The starting design was a 64-residue helical minibinder directed at 50S ribosomal protein L17 from Holosporaceae. It lay against a mostly helical patch of the target, with its third helix supplying most of the contacts. Every structure and binding outcome described here was computed, and none was measured.

Target sequence: MRHKQNKSKLNMKGGHRKSLFMNLSKSLIKTISDDKKIKTTLAKAKAFKPKVERMITTMKGFDSDEKIASVRRAVSFFGDKEFVMKHISLVSDKYKDRNGGYTRIIKLPRRKSDGSKMCFVELV

Starting binder: MRKERKEELIRLAKEVARELYYGNKFHLHLETFEKMGLTKEEREFFLDKMLYALFEIDEEEKNQ

Here is the predicted structure of the unmutated complex.
Amino acid sequence: MRHKQNKSKLNMKGGHRKSLFMNLSKSLIKTISDDKKIKTTLAKAKAFKPKVERMITTMKGFDSDEKIASVRRAVSFFGDKEFVMKHISLVSDKYKDRNGGYTRIIKLPRRKSDGSKMCFVELV
Amino acid sequence: MRKERKEELIRLAKEVARELYYGNKFHLHLETFEKMGLTKEEREFFLDKMLYALFEIDEEEKNQ
Repeated sequence: MRHKQNKSKLNMKGGHRKSLFMNLSKSLIKTISDDKKIKTTLAKAKAFKPKVERMITTMKGFDSDEKIASVRRAVSFFGDKEFVMKHISLVSDKYKDRNGGYTRIIKLPRRKSDGSKMCFVELV
Repeated sequence: MRKERKEELIRLAKEVARELYYGNKFHLHLETFEKMGLTKEEREFFLDKMLYALFEIDEEEKNQ
């Protein structure tokens, strides 16, 4: 009998990629208080942007009748209860009047060491 | 962590969960709690118990 799907639904193989995007998302959301930006490759930014924007939309549910469900989903995604409890209200307050488009990618010159296309990512 | 300390943190966690669910000072209370100087272990224990209590209240309210 095979136990497919419940264990291998990218949890094992996507763990490194999920951790990377989760860590980038946490880093970006932490800038909500200080208007800084994160620096990364353009390839990583393009891959991570839709994921973090989806999570911002989820966190906005904090100002709705889905308040507790929004907390539950965010905690599940980030795996970091303290991070979520610290930021979910800040995110929902900032974007309550905006639907999508929460991030901006600003292209930079290629990195000299390996020629990678670089960028900043910031919260709008 | 000592039993008396655990019981104290559980009591506080339940109190905060009720305030978060029924009140409207969620953000202010949580930030204040982060500055209380709890050890990392105590903070993790408190947050686990607080979220458990919060989700339990939510389930009870939905089943009523």

On helix 3 of the binder, Leu54, Phe55 and Asp58 gathered around target Ile68, while Met50 and Leu51 covered target Met85. Leu47 rested on target Lys81 and Glu82, which formed salt bridges with binder Asp48 and Arg43, respectively. The end of helix 1, the following loop and helix 2 completed the interface. Each trial mutated the best binder so far, called the parent sequence.

Trial 1 introduced p.Leu54Phe, which was predicted to come out far behind the parent sequence. Leu54 had packed against target Ile68, and with phenylalanine there the binder found no reliable placement. The rigid ring was probably too bulky for a space that suited leucine.

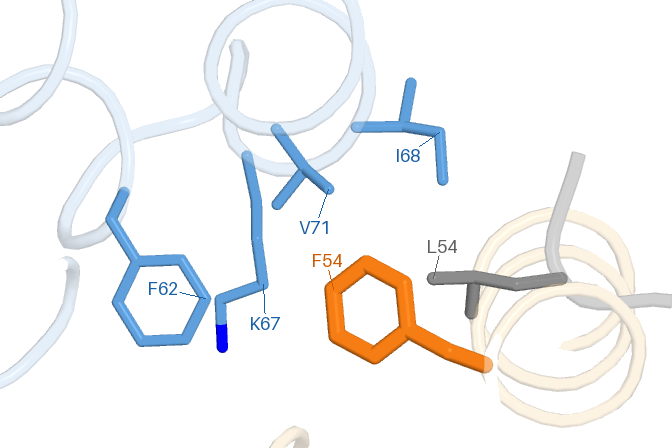
The p.Leu54Phe site beside target Phe62, Lys67, Ile68 and Val71, with the old side chain gray, the new one orange and target residues blue. Here and below, any dashes link polar atoms that lie close in one sampled model; the description keeps to bonds found in a majority of the models.

In trial 2, the p.Tyr21Gln/p.Met50Phe/p.Asp58Thr variant was modelled as a much weaker binder than the parent sequence. Tyr21 on helix 1 and Asp58 on helix 3 had both touched target Ile68, and Met50 had covered target Met85. With both hydrophobic patches disturbed at once, the loss of a dependable pose could not be assigned to one mutation.

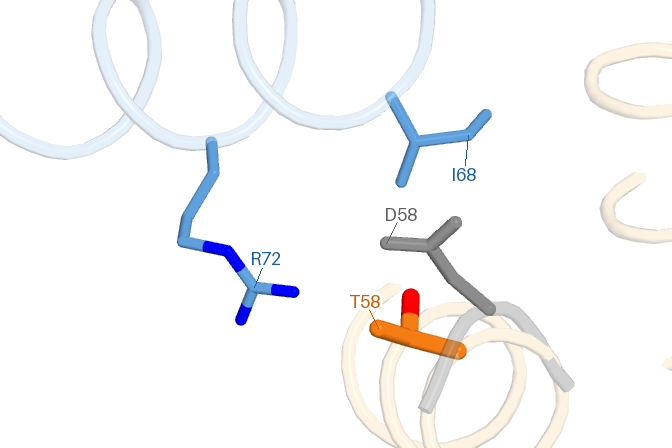
The p.Asp58Thr site near target Ile68 and Arg72, with the variant laid onto the parent's pose.

Trial 3 made p.Leu30Gln/p.Arg43Phe/p.Leu51Gln, and its computed affinity was far lower than that of the parent sequence. Both leucines had packed on target Met85, and Arg43 had paired with target Glu82. Removing nonpolar cover and a salt bridge together may explain why no convincing complex formed.

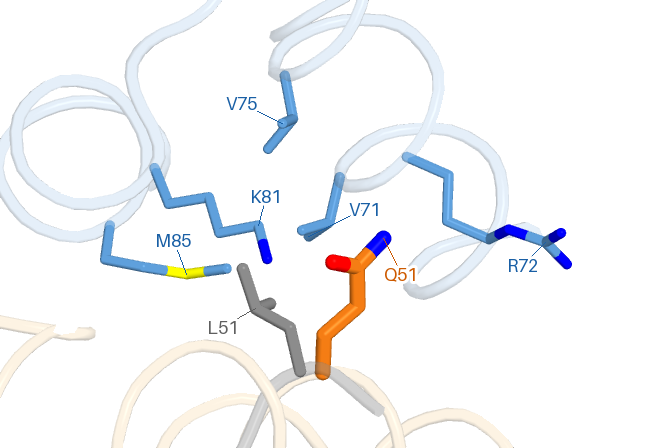
The p.Leu51Gln site among target Val71, Arg72, Val75, Lys81 and Met85.

For trial 4, p.His27Asp/p.Lys40Glu was expected to finish about level with the parent sequence. In the loop, Asp27 kept histidine's hydrogen bond to target Ser89 but gave up its packing on target Ser89 and Leu90, suggesting that the ring mattered little. Position 40, on helix 3, made no lasting contact with either charge. Neither mutation was kept.

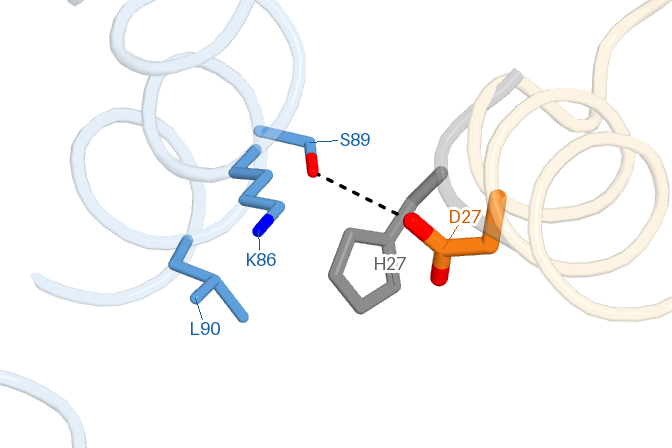
The p.His27Asp site beside target Lys86, Ser89 and Leu90.

The p.Asp48Tyr variant of trial 5 was predicted to bind much more weakly than the parent sequence. Asp48 had packed against target Lys81 and formed a salt bridge with it, whereas the tyrosine variant had no trustworthy pose. A large neutral ring cannot replace that charge pairing, and its bulk may have added to the cost.

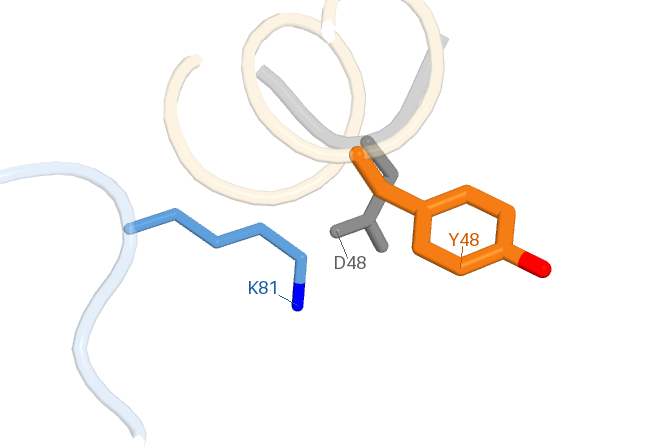
The p.Asp48Tyr site near target Lys81, with the variant superposed on the parent's pose.

With p.Asp58Ser in trial 6, predicted affinity fell below that of the parent sequence. Asp58 had leaned on target Ile68, and the serine variant could not be placed with confidence. That contact alone hardly explains a preference for aspartate, although its negative charge may have suited nearby target Arg72.

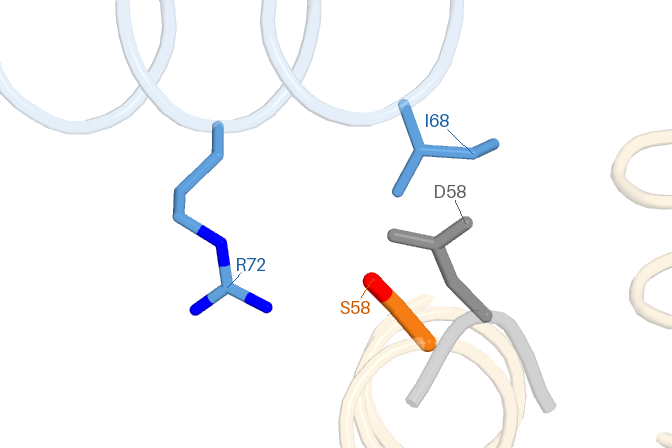
The p.Asp58Ser site near target Ile68 and Arg72.

Trial 7 tested p.Arg43Tyr/p.Phe55Asp, which was expected to trail the parent sequence by a wide margin. Tyrosine removed the charge that paired with target Glu82, while the short aspartate replaced a ring spanning target Ile68, Val71 and Arg72. No clear binding mode remained, and either change could have been responsible.

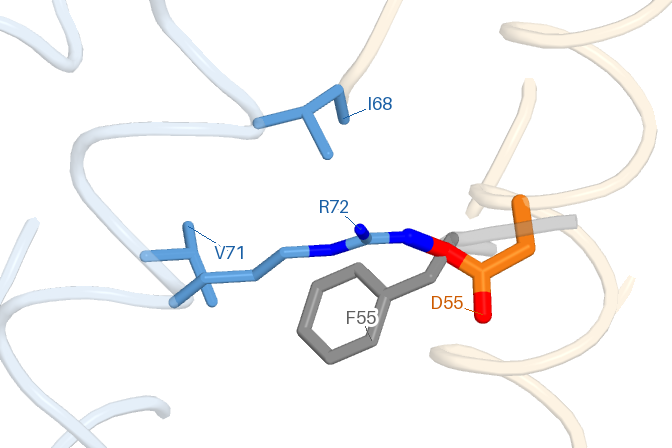
The p.Phe55Asp site facing target Ile68, Val71 and Arg72.

In trial 8, the p.Leu12Ile variant was essentially no different from the parent sequence in modelled binding. This helix 1 position had no steady contact before or after. Elsewhere, binder Leu20 gained packing on target Phe62 and binder Phe33 on target Glu82, while Leu51 lost touch with target Met85. These changes apparently balanced, and the mutation was dropped.

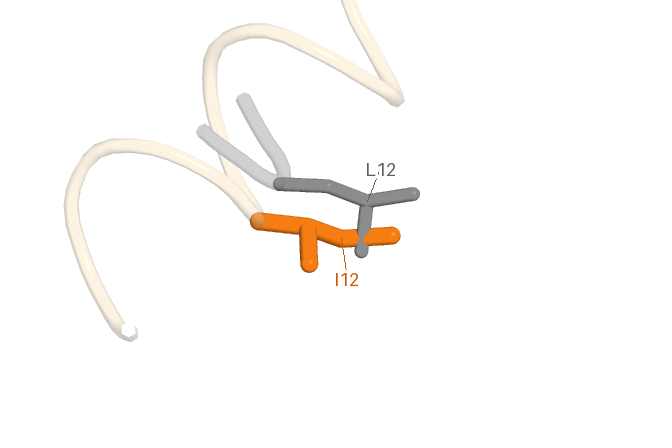
The p.Leu12Ile site, with no target residue close enough to draw.

Trial 9 made p.Leu20Gln, whose computed affinity was lower than that of the parent sequence. Leu20, late in helix 1, had hydrogen-bonded to target Lys67 through the backbone, which glutamine could also do in principle. The absence of a reliable pose therefore hinted that leucine's nonpolar side chain helped to seat this end of the helix.

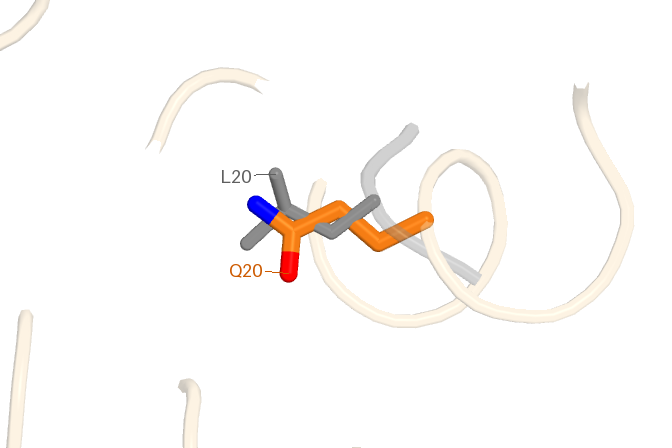
The p.Leu20Gln site, with no target residue within drawing distance.

In trial 10, p.Leu47Val was predicted to come out ahead of the parent sequence. Valine still packed on target Lys81 and Glu82, but the binder shifted. Leu20 gained target Phe62, Phe33 gained target Lys86, and Tyr21 moved from target Ile68 to Lys67. Phe26 left target Phe62, and His27 lost its hydrogen bond to target Ser89. The shorter side chain plausibly let the binder settle into a better overall fit. This variant became the parent sequence.

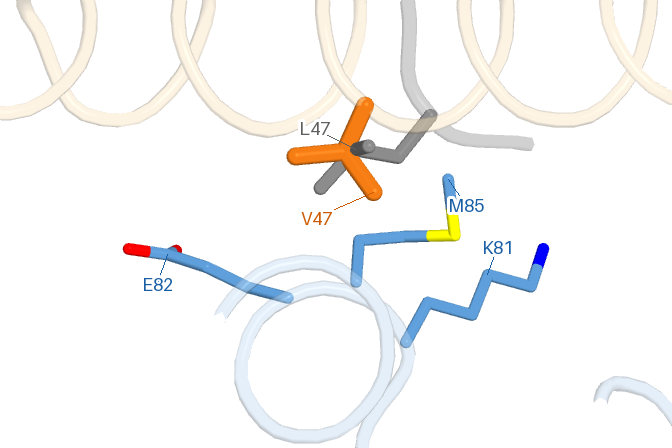
The p.Leu47Val site beside target Lys81, Glu82 and Met85.

The p.Leu20Pro/p.Asp58Gln variant of trial 11 was modelled as a far weaker binder than the new parent sequence. Leu20 had been resting on target Phe62 and Asp58 on target Ile68, and no credible pose survived their replacement. Proline tends to disrupt helices and glutamine removed a charge, so both were suspects.

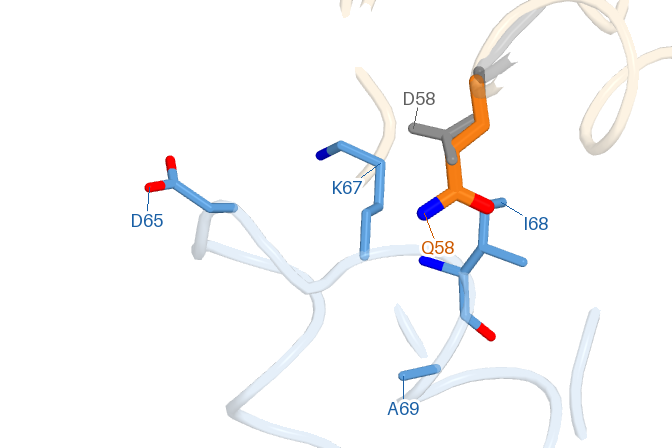
The p.Asp58Gln site near target Asp65, Lys67, Ile68 and Ala69, with the variant laid onto the parent's pose.

For p.Leu20Met/p.Tyr21His in trial 12, predicted affinity was lower than for the parent sequence. Met20 kept target Phe62 and also reached target Met85, but His21 only grazed target Lys67, against which tyrosine had packed. The smaller ring may have lost more than methionine gained, though the two effects were not separated.

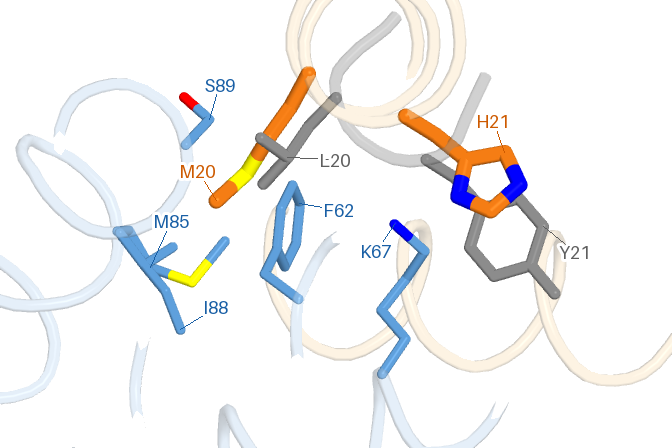
The p.Leu20Met/p.Tyr21His sites near target Phe62, Lys67, Met85, Ile88 and Ser89.

Trial 13 combined p.Tyr21Gln/p.Arg43Ile/p.Leu54Tyr, which was expected to fall far behind the parent sequence. It removed the ring on target Lys67 and the salt bridge to target Glu82, and put an aromatic residue beside target Ile68. The uncertain placement echoed trial 1, although any of the three mutations might have contributed.

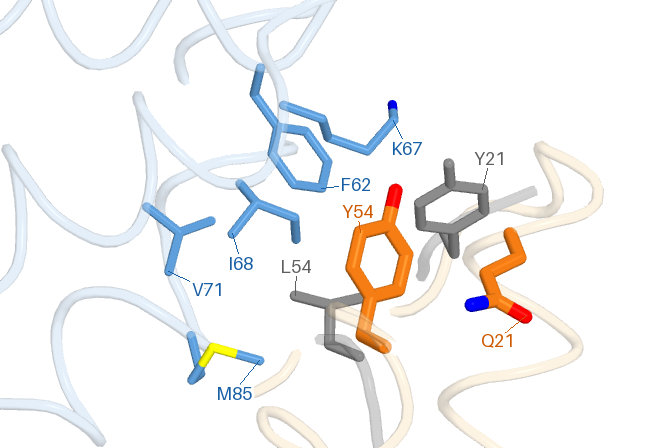
The p.Leu54Tyr/p.Tyr21Gln sites near target Phe62, Lys67, Ile68, Val71 and Met85, with the variant superposed on the parent's pose.

In trial 14, the p.Asn24Pro variant was predicted to bind about as well as the parent sequence. Asn24 had made no steady contact from the loop, and proline merely brushed target Lys67. The pose shifted: Tyr21 returned from target Lys67 to Ile68, Leu20 regained its backbone hydrogen bond to target Lys67, and Phe55 reached target Val71. The two arrangements seemed comparable, and proline was not retained.

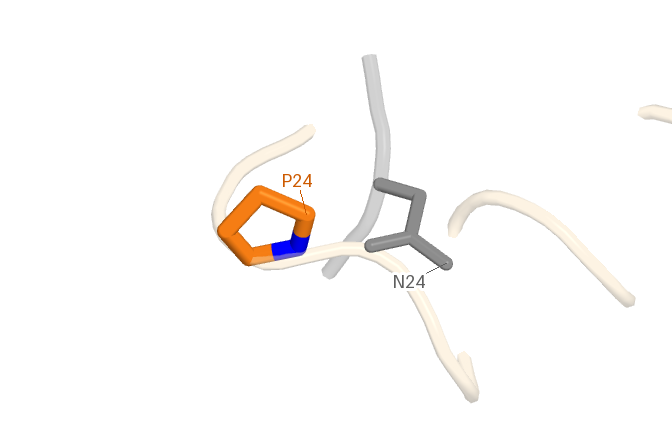
The p.Asn24Pro site, with the old binder laid onto the new pose and no target residue close enough to draw.

Trial 15 made p.Met36Leu/p.Leu38Phe/p.Val47Leu, and computed affinity dropped below that of the parent sequence. Positions 36 and 38, in helix 2 and the next loop, stayed out of steady contact. The restored Leu47 packed on target Glu82 and Met85, where valine had touched target Lys81 and Glu82. As the binder moved, Tyr21 exchanged target Lys67 for Ile68 and Phe33 left target Lys86. Phe55 gained target Val71 and Asp58 a salt bridge to target Arg72, evidently without compensating. This agreed with trial 10 in favoring valine, though the other mutations could have acted indirectly.

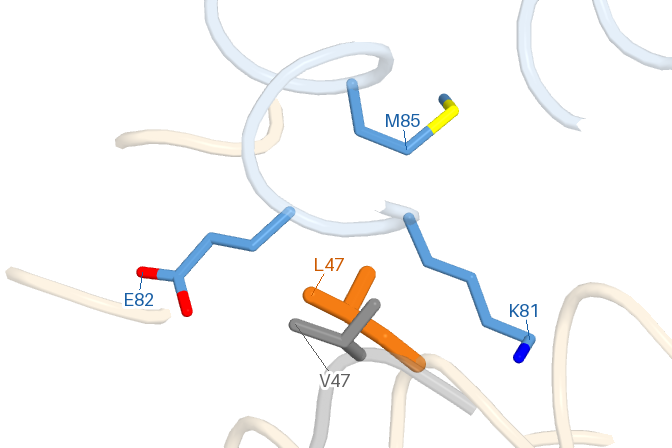
The p.Val47Leu site beside target Lys81, Glu82 and Met85.

The p.Phe26Tyr/p.Leu54Ile/p.Phe55Trp variant of trial 16 was modelled as a weaker binder than the parent sequence. Tyr26 lost the loop's packing on target Ser89, Ile54 touched target Met85 instead of Ile68, and Trp55 stayed on target Ile68 without gaining a partner. Conservative substitutions thus seemed able to loosen the fit, with no single one clearly responsible.

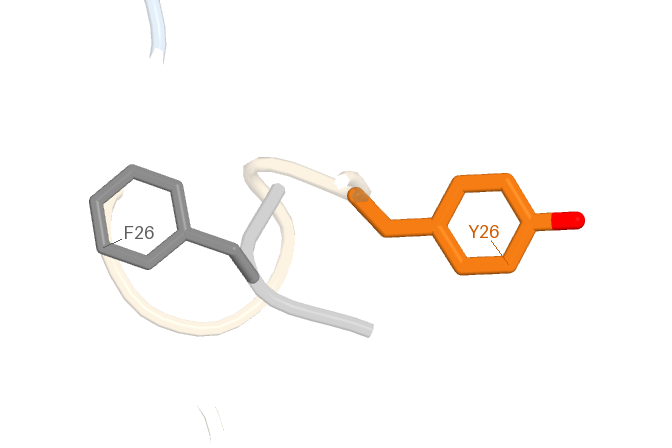
The p.Phe26Tyr site, with the old binder laid onto the new pose and no target residue near enough to draw.

With p.Tyr21Lys/p.Phe55Asn in trial 17, predicted affinity was far below that of the parent sequence. The rings that had packed on target Lys67 and Ile68 were both gone, and no dependable pose emerged. Lys21 may have been repelled by target Lys67, while asparagine offered little nonpolar surface to target Ile68.

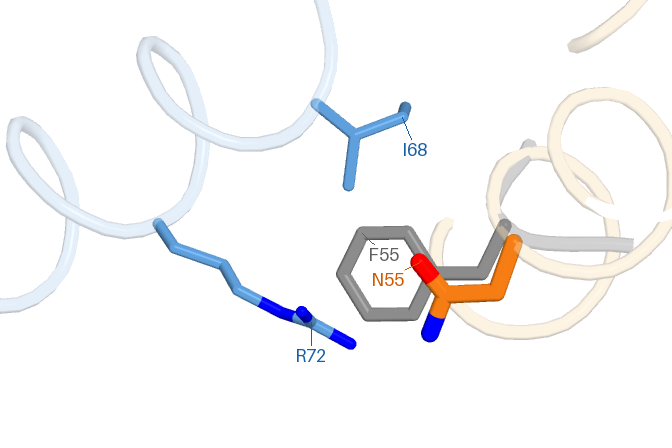
The p.Phe55Asn site near target Ile68 and Arg72, with the variant laid onto the parent's pose.

Trial 18 tested p.Gly23Ile/p.Lys25Gly/p.Phe55Glu, which was expected to finish ahead of the parent sequence. Glu55 preserved the packing on target Ile68 and added a salt bridge to target Arg72. Being longer than aspartate or asparagine, glutamate may be better able to lay its carbon chain on one residue while reaching the next. In the loop, two positions that had lacked steady contacts now met target Ser89, Ile23 faintly and Gly25 through a backbone hydrogen bond. Binder Leu20 also gained target Met85, and binder Leu28 gained target Lys86. The three mutations shared the credit and all entered the parent sequence.

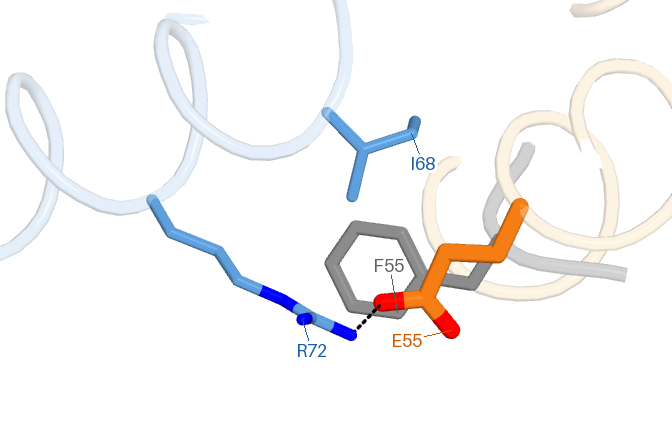
The p.Phe55Glu site facing target Ile68 and Arg72.

In trial 19, the p.His27Gly/p.Leu30Glu variant was predicted to be a stronger binder than the parent sequence. His27 had packed on target Leu90, whereas glycine only skimmed target Lys86 and Leu90. On helix 2, Glu30 turned leucine's packing against target Lys86 into a salt bridge, at the price of lying near the similarly charged target Glu82. The new pairing may have outweighed that repulsion, or glycine may have eased the loop's shape. Both mutations were kept.

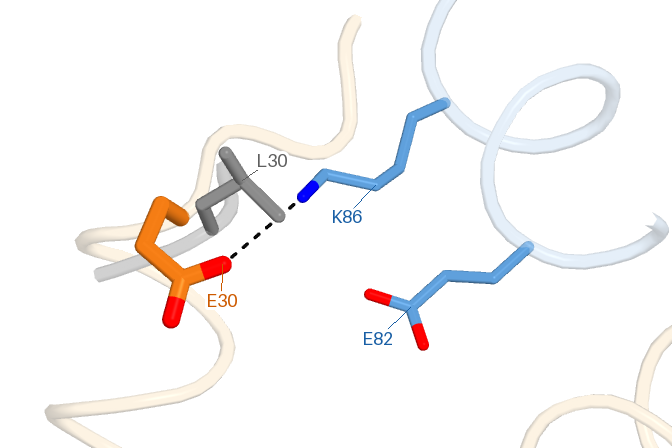
The p.Leu30Glu site near target Glu82 and Lys86.

The best design overall therefore carried p.Gly23Ile/p.Lys25Gly/p.His27Gly/p.Leu30Glu/p.Leu47Val/p.Phe55Glu. It had a confidently modelled interface and was predicted to bind far better than the starting design.

Final binder: MRKERKEELIRLAKEVARELYYINGFGLHEETFEKMGLTKEEREFFVDKMLYALEEIDEEEKNQ

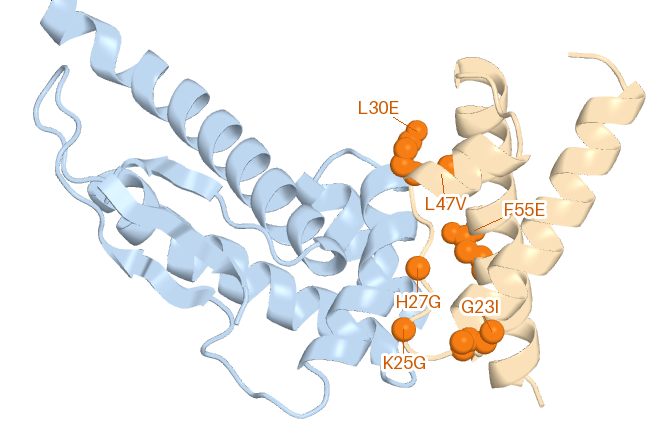
The whole final complex, with the target pale blue, the binder pale orange and side chains that differ from the start as orange spheres.

For this target, the predictions favored a closely fitted nonpolar center. Binder Leu20, Met50, Leu51 and Leu54 covered target Met85, with Leu20 also on target Phe62 and Leu54 on target Ile68. Tyr21 lay along target Lys67, Phe33 packed on target Glu82 and Lys86, and the compact Val47 was preferred to leucine against target Lys81 and Glu82.

Around that center, they favored complementary charges: binder Asp48 for target Lys81, Arg43 for target Glu82, Glu30 for target Lys86, and Glu55 for target Arg72, with Glu55 and Asp58 both resting on target Ile68. Binder Gly25 and Phe26 held target Ser89 through backbone hydrogen bonds, and binder Lys62 bonded to the backbone of target Asp65. The glutamates and loop changes were supported only in combination.

The clearest things to avoid, each computed to weaken binding on its own, were phenylalanine at binder position 54, tyrosine at 48, glutamine at 20 and serine at 58. Variants that replaced Tyr21 or Arg43, or put a short polar residue at 55, were also consistently disfavored, though always alongside other mutations.